Biochemist: The target is an RNA-binding protein from Alphaproteobacteria, possibly just one domain of it: MKPGRQRLDKWLWFTRFARSRSLAAALVEDGFVRVNGTRIDNPAKGIAIGDVVTVAAAHGTAAVRVIALGERRGPAPEAQRLYADLSAGRNAVPDDQD

The starting antibody Fv is: VH: QVQLQESGPGLVKPSETLSLTCTVSGFLIDGYFYHWVRQAPGKGLEWLGVISTEGITVYNTPFTSRLTISVDTSKNQFSLKLSSVTAADTAVYYCARGRRSGIEHWGQGTLVTVSS VL: EIVLTQSPDFQSVTPKEKVTITCRASQSVSKHLHWYQQKPDQSPKLLIKHASTLQSGIPSRFSGSGSGTDFTLTINSLEAEDAATYYCQQNEDVPITFGQGTKLEIK

Co-folded model of the target and the binder:
Amino acid sequence: MKPGRQRLDKWLWFTRFARSRSLAAALVEDGFVRVNGTRIDNPAKGIAIGDVVTVAAAHGTAAVRVIALGERRGPAPEAQRLYADLSAGRNAVPDDQD
Amino acid sequence: QVQLQESGPGLVKPSETLSLTCTVSGFLIDGYFYHWVRQAPGKGLEWLGVISTEGITVYNTPFTSRLTISVDTSKNQFSLKLSSVTAADTAVYYCARGRRSGIEHWGQGTLVTVSS
Amino acid sequence: EIVLTQSPDFQSVTPKEKVTITCRASQSVSKHLHWYQQKPDQSPKLLIKHASTLQSGIPSRFSGSGSGTDFTLTINSLEAEDAATYYCQQNEDVPITFGQGTKLEIK
């Protein structure tokens, strides 16, 4: 894997979009993941900071920007720091939210 | 040999909830995607949604407010609930399984009629 | 959402002739296009996956071709048992969609 890139399936697992590496790979292979608007078939596809990932999640499809590559599957707050949520197109302006 | 079997009431009253279960046999259900597809009499196939064994779901847009798909891995089952039904929801409902491409295995289908 | 349009809607055909059914996508689906056969009162059956890969157990008279927006299902020597409705389906993007179907009947 090139420096500054991480396997898509591993990243989906680190970010908790998939509970397991095998589910992450299945999501990619079966058409439930896009990177920068393009369907990716290969779970080993290298992604980088700045890429936009669209993925099926527990409560619908999520669109996120890669903020960081992961080193482990940490607790949810750590996982959430790896990406920025773009789903509504309004994540650029912080709200006073709980 | 993979088998999928739909079960549930064949008659549902308008405004009520259509509820179906698909029982999967002949393999472990991990690593696959489970679909609901319906077909109104004399019409084409309409994809309703899909669920993974970990509960990740995707619903077809017209159904996002009325449709819930769930899975119970301990029973090798997944389920469909469609609320607020009308006569337009009368169809044969299929459960199906896919992996890597295409929807390879289909249940036999069950007719659900929405009528008073 | 990606709309799949099949042609023709209906075709009456003679046994042993070559039959061609088309499927056109409203935007590129790459090779993520699959074909199904549905006989009367039966469930759909996967024939071809990824545009051209014949599913195990399907007779070799069936073939598929295409990429992007234009796809073709071919039956090289039609048999009576091939009378059915045929559907294309894409999984390039969510939601998954089907074509409207092509019904083949035997003359």

Every structure and binding outcome here is predicted by computation rather than measured.

With each chain numbered sequentially, H: and L: marking the heavy and light chains, and target residues unprefixed, what does L:E92Y do?

Structural biologist: L:E92, in CDR-L3, forms a salt bridge and a backbone hydrogen bond with R34 and lies against R39. Tyrosine brings a large predicted loss, with no reliable placement of the antibody. These arginines probably favor a negative partner.

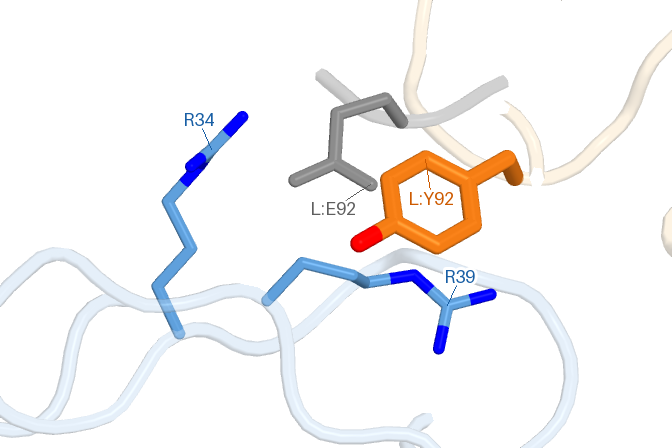
L:E92Y beside R34 and R39, with the old side chain gray, the new one orange and target residues blue. In every panel, a dashed line is a polar contact in that particular model; the description keeps to bonds found in a majority of the models.

Biochemist: What about L:E92K?

Structural biologist: This reverses the charge that pairs with R34, and the candidate scores far below the start. Its binding mode is uncertain, but lysine would likely repel both arginines.

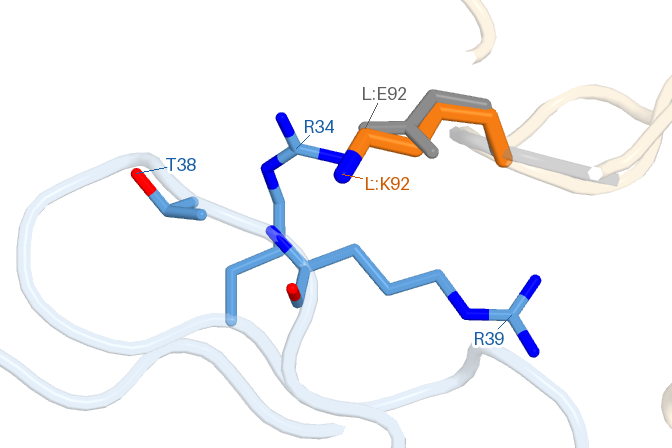
L:E92K laid onto the earlier design's pose, with R34, T38 and R39.

Biochemist: How does H:G31W fare in CDR-H1?

Structural biologist: The glycine only grazes A26, on a target helix. Tryptophan is predicted to weaken binding, and its contacts cannot be assigned with confidence. The ring may be too bulky so near the helix.

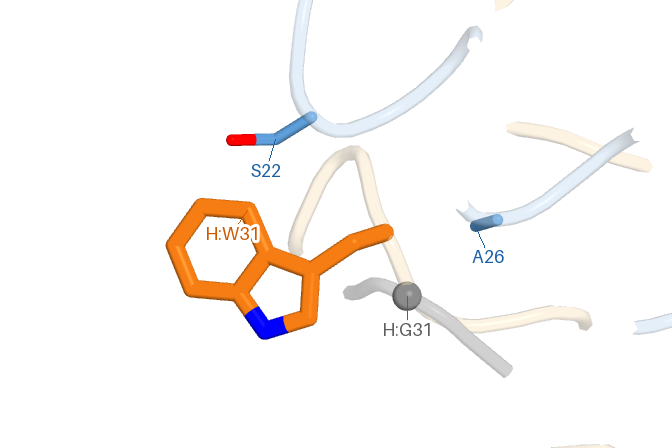
H:G31W with S22 and A26.

Biochemist: And a small polar residue in CDR-L3, L:E92S?

Structural biologist: Replacing the glutamate beside R34 and R39 is again a large predicted loss, leaving no dependable complex. Aromatic, basic and small polar replacements all do badly, which points to the missing carboxylate as the common cause.

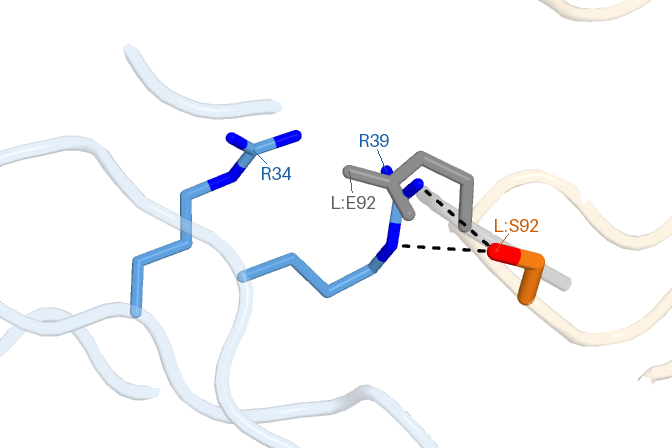
L:E92S with R34 and R39.

Biochemist: What happens with H:T57I?

Structural biologist: This CDR-H2 threonine lightly brushes A57, A58 and G60. Isoleucine scores below the start, and the antibody's position becomes uncertain. Such faint original contacts do not explain the loss.

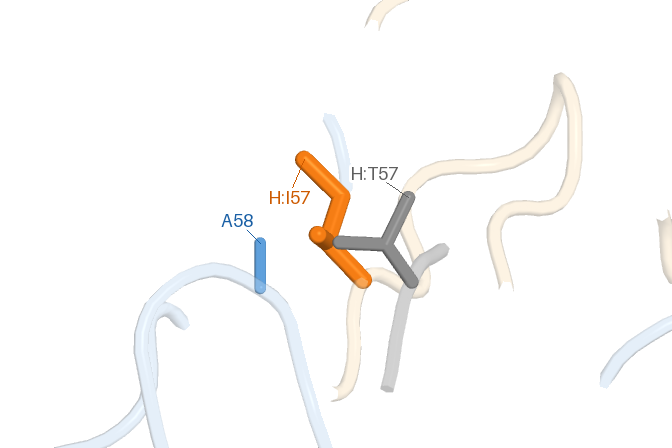
H:T57I beside A58.

Biochemist: In CDR-L1, what does L:H32R change?

Structural biologist: The histidine rests against R39 and hydrogen-bonds to D41. Arginine is predicted to be very harmful, and no clear binding mode emerges. It could pair with D41, but probably brings a long, positive side chain too near R39.

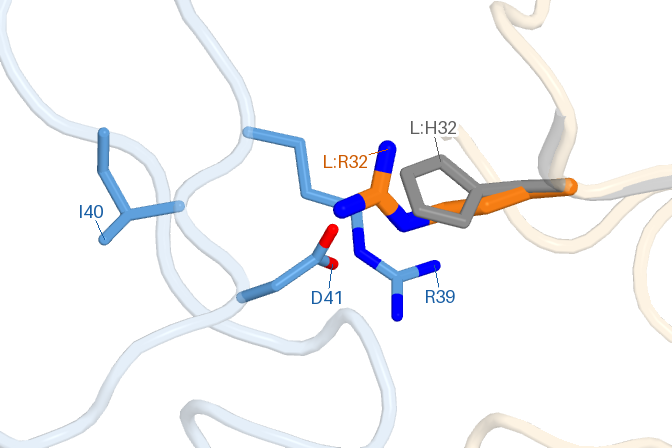
L:H32R laid onto the earlier design's pose, with R39, I40 and D41.

Biochemist: What about H:G98K in CDR-H3?

Structural biologist: The glycine makes only glancing contact with D30. The candidate scores far below the start and cannot be placed reliably. Despite the nearby acid, there may be no room for lysine, or the loop may need glycine's flexibility.

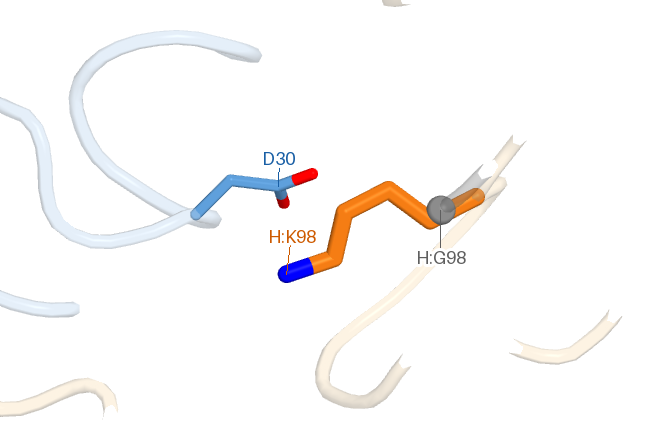
H:G98K superimposed on the earlier design's pose, beside D30.

Biochemist: And L:D93Y?

Structural biologist: This CDR-L3 aspartate lies against R34 and forms a salt bridge with it. Tyrosine is a predicted loss, though a smaller one than at L:E92. Its contacts are uncertain, but removing an acidic partner of R34 is the likely cost.

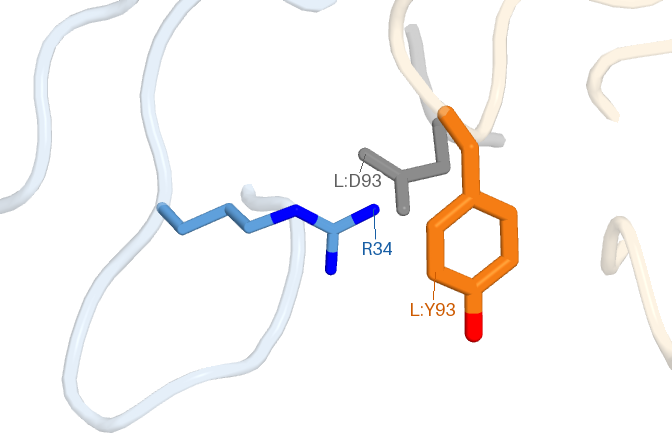
L:D93Y beside R34.

Biochemist: H:R99K keeps a positive charge. How does it compare?

Structural biologist: The CDR-H3 arginine touches A26 and forms salt bridges with E29 and D30. Lysine is predicted to weaken binding greatly, with no trustworthy arrangement of the complex. Charge alone seems insufficient: arginine's broad guanidinium group may span both acids in a way lysine cannot.

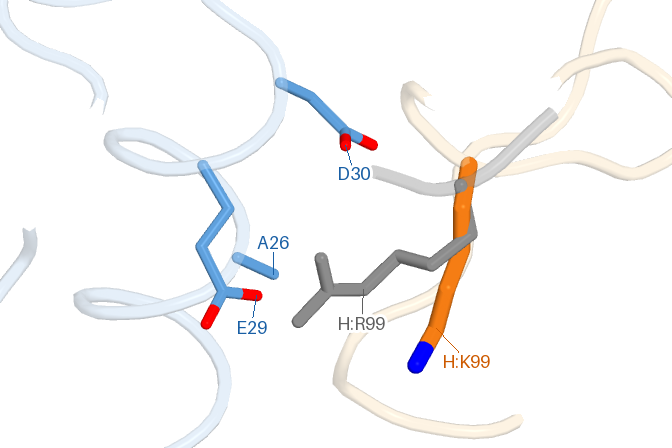
H:R99K with A26, E29 and D30.

Biochemist: Back in CDR-H1, what does H:G31A do?

Structural biologist: The glycine just reaches A26. Alanine gives a predicted gain, and this candidate becomes the working design. It brushes S22 and A26, while H:E54 gains a hydrogen bond to the backbone of S20. A methyl group may fit where tryptophan does not and steady the loop, though its light contacts explain little by themselves.

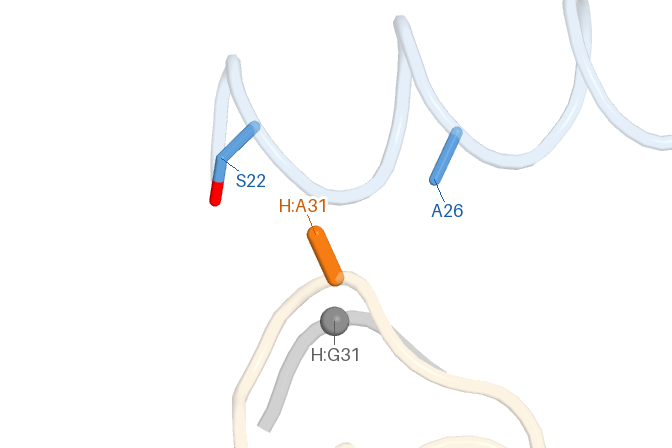
H:G31A with S22 and A26.

Biochemist: With that alanine in place, what about H:S52N?

Structural biologist: The serine, in CDR-H2, sits against L23. Asparagine scores far below the working design and leaves the binding mode unresolved. A larger polar group may be hard to accommodate against that leucine.

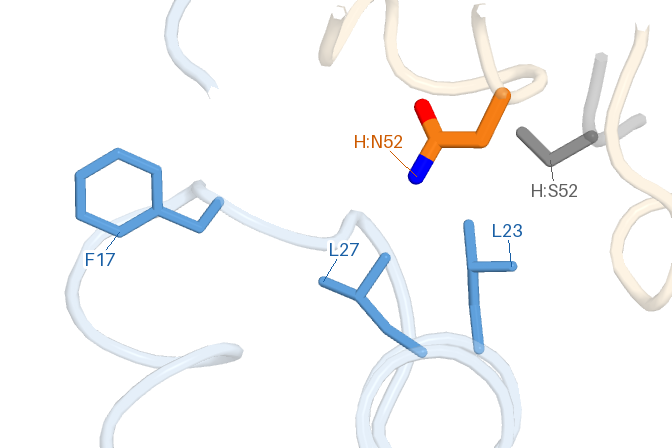
H:S52N with F17, L23 and L27.

Biochemist: How does H:F33L fare?

Structural biologist: This CDR-H1 ring nestles among L23, A26, L27, D30 and F32. The mutation is predicted to be very harmful, and no convincing complex results. Leucine is still hydrophobic, but probably cannot cover the patch as a broad, flat ring does.

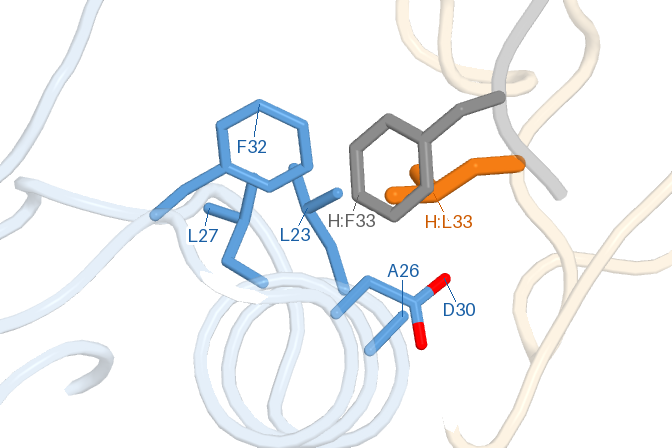
H:F33L with L23, A26, L27, D30 and F32.

Biochemist: What about H:R100L in CDR-H3?

Structural biologist: In the working design, the arginine has a salt bridge with E29 and a backbone hydrogen bond to D30. Leucine is predicted to strengthen binding and is carried forward. It keeps the backbone bond and settles against D30 and F32. H:R99 picks up the E29 salt bridge and contact with A26, and H:V58 reaches A57. Meanwhile H:F33 loses contact with D30, H:S52 loses L23, and H:E54 loses its hydrogen bond to the backbone of R19. Nonpolar packing may be worth more here than charge, since the neighboring arginine can serve E29.

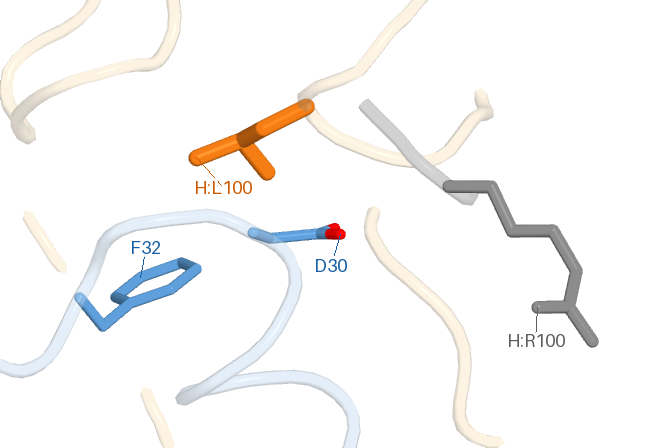
H:R100L with D30 and F32, the old binder laid onto the new pose.

Biochemist: And shortening an acid in CDR-H2, H:E54D?

Structural biologist: The glutamate lies against R19, makes a backbone hydrogen bond to it and also hydrogen-bonds to S20. Aspartate is predicted to be helpful and joins the working design. It hydrogen-bonds to the backbone of R19 and touches R19 and L23, while H:Y32 gains contact with S22, L23 and A26. The shorter side chain may let the heavy chain sit closer to the helix.

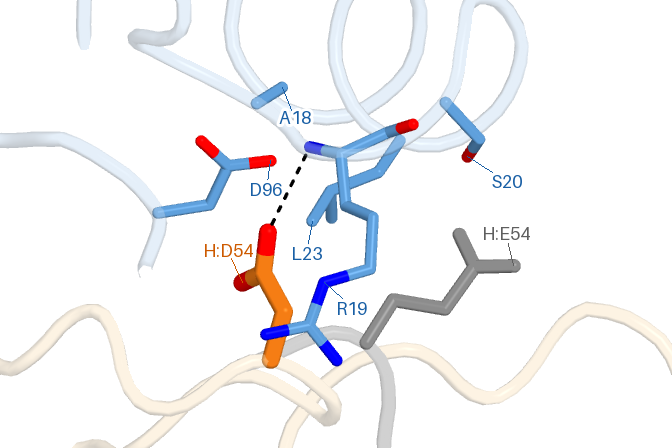
H:E54D with A18, R19, S20, L23 and D96.

Biochemist: What does L:H32R do in this background?

Structural biologist: The histidine now hydrogen-bonds to both R39 and D41 and rests against R39. Arginine is again a large predicted loss. It forms a salt bridge with D41 but gives up the R39 contacts, and L:E92 loses its own salt bridge with R39. The new ion pair apparently cannot make up for disturbing that network.

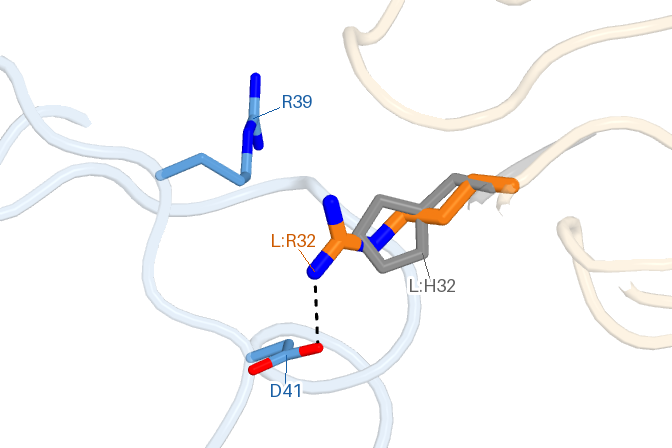
L:H32R with R39 and D41.

Biochemist: How about H:V58F?

Structural biologist: This CDR-H2 valine fits against F32, A56 and A57. Phenylalanine scores far below the working design. It keeps the alanine contacts but loses F32, and H:Y32 comes away from S22, L23 and A26. The larger ring may shift how the heavy chain sits.

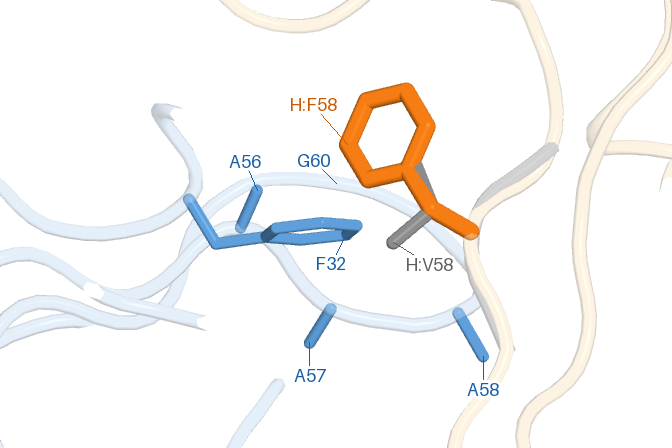
H:V58F with F32, A56, A57, A58 and G60.

Biochemist: And H:R99E?

Structural biologist: The arginine lies against A26 and D30, with salt bridges to E29 and D30. Glutamate is predicted to weaken binding sharply, and the antibody has no reliable placement. Repulsion from those acids is likely, and the lysine result suggests that arginine's shape matters too.

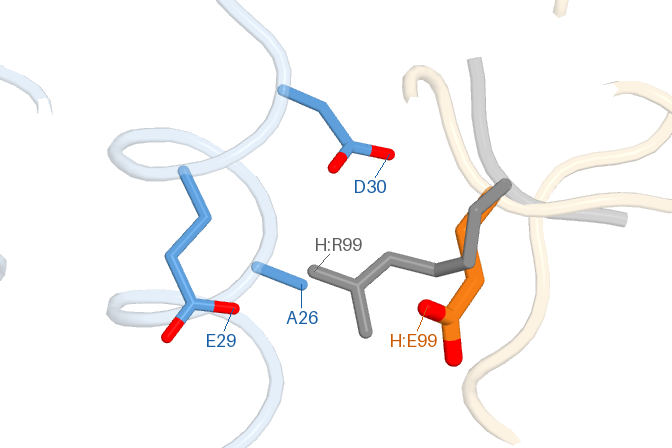
H:R99E laid onto the earlier design's pose, with A26, E29 and D30.

Biochemist: Which design is best overall?

Structural biologist: The one carrying H:G31A, H:R100L and H:E54D, which scores far above the start and has a confidently predicted interface: VH: QVQLQESGPGLVKPSETLSLTCTVSGFLIDAYFYHWVRQAPGKGLEWLGVISTDGITVYNTPFTSRLTISVDTSKNQFSLKLSSVTAADTAVYYCARGRLSGIEHWGQGTLVTVSS VL: EIVLTQSPDFQSVTPKEKVTITCRASQSVSKHLHWYQQKPDQSPKLLIKHASTLQSGIPSRFSGSGSGTDFTLTINSLEAEDAATYYCQQNEDVPITFGQGTKLEIK

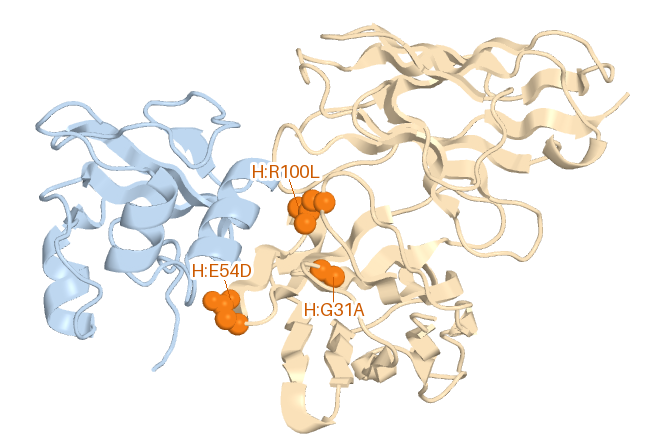
The final complex, with the target pale blue, the binder pale orange and side chains that differ from the start as orange spheres.

Biochemist: So what does this target want from a binder?

Structural biologist: The predictions favor closely fitted, nonpolar packing on the L23, A26 and L27 helix face and around F32. That means aromatic H:F33, supported by H:Y32, and aliphatic residues at H:V58 and H:L100. Nearby, they favor compact side chains at H:G98, H:A31, H:S52 and H:D54.

They also favor matching the charged patches: H:R99 against E29 and D30, acidic L:E92 against R34 and R39, acidic L:D93 against R34, and L:H32 hydrogen-bonding to R39 and D41.

They disfavor removing those light-chain acids, replacing L:H32 with arginine, trading the H:F33 ring for leucine, or putting bulky residues at H:V58 and the compact positions. At H:R99, they argue against even lysine.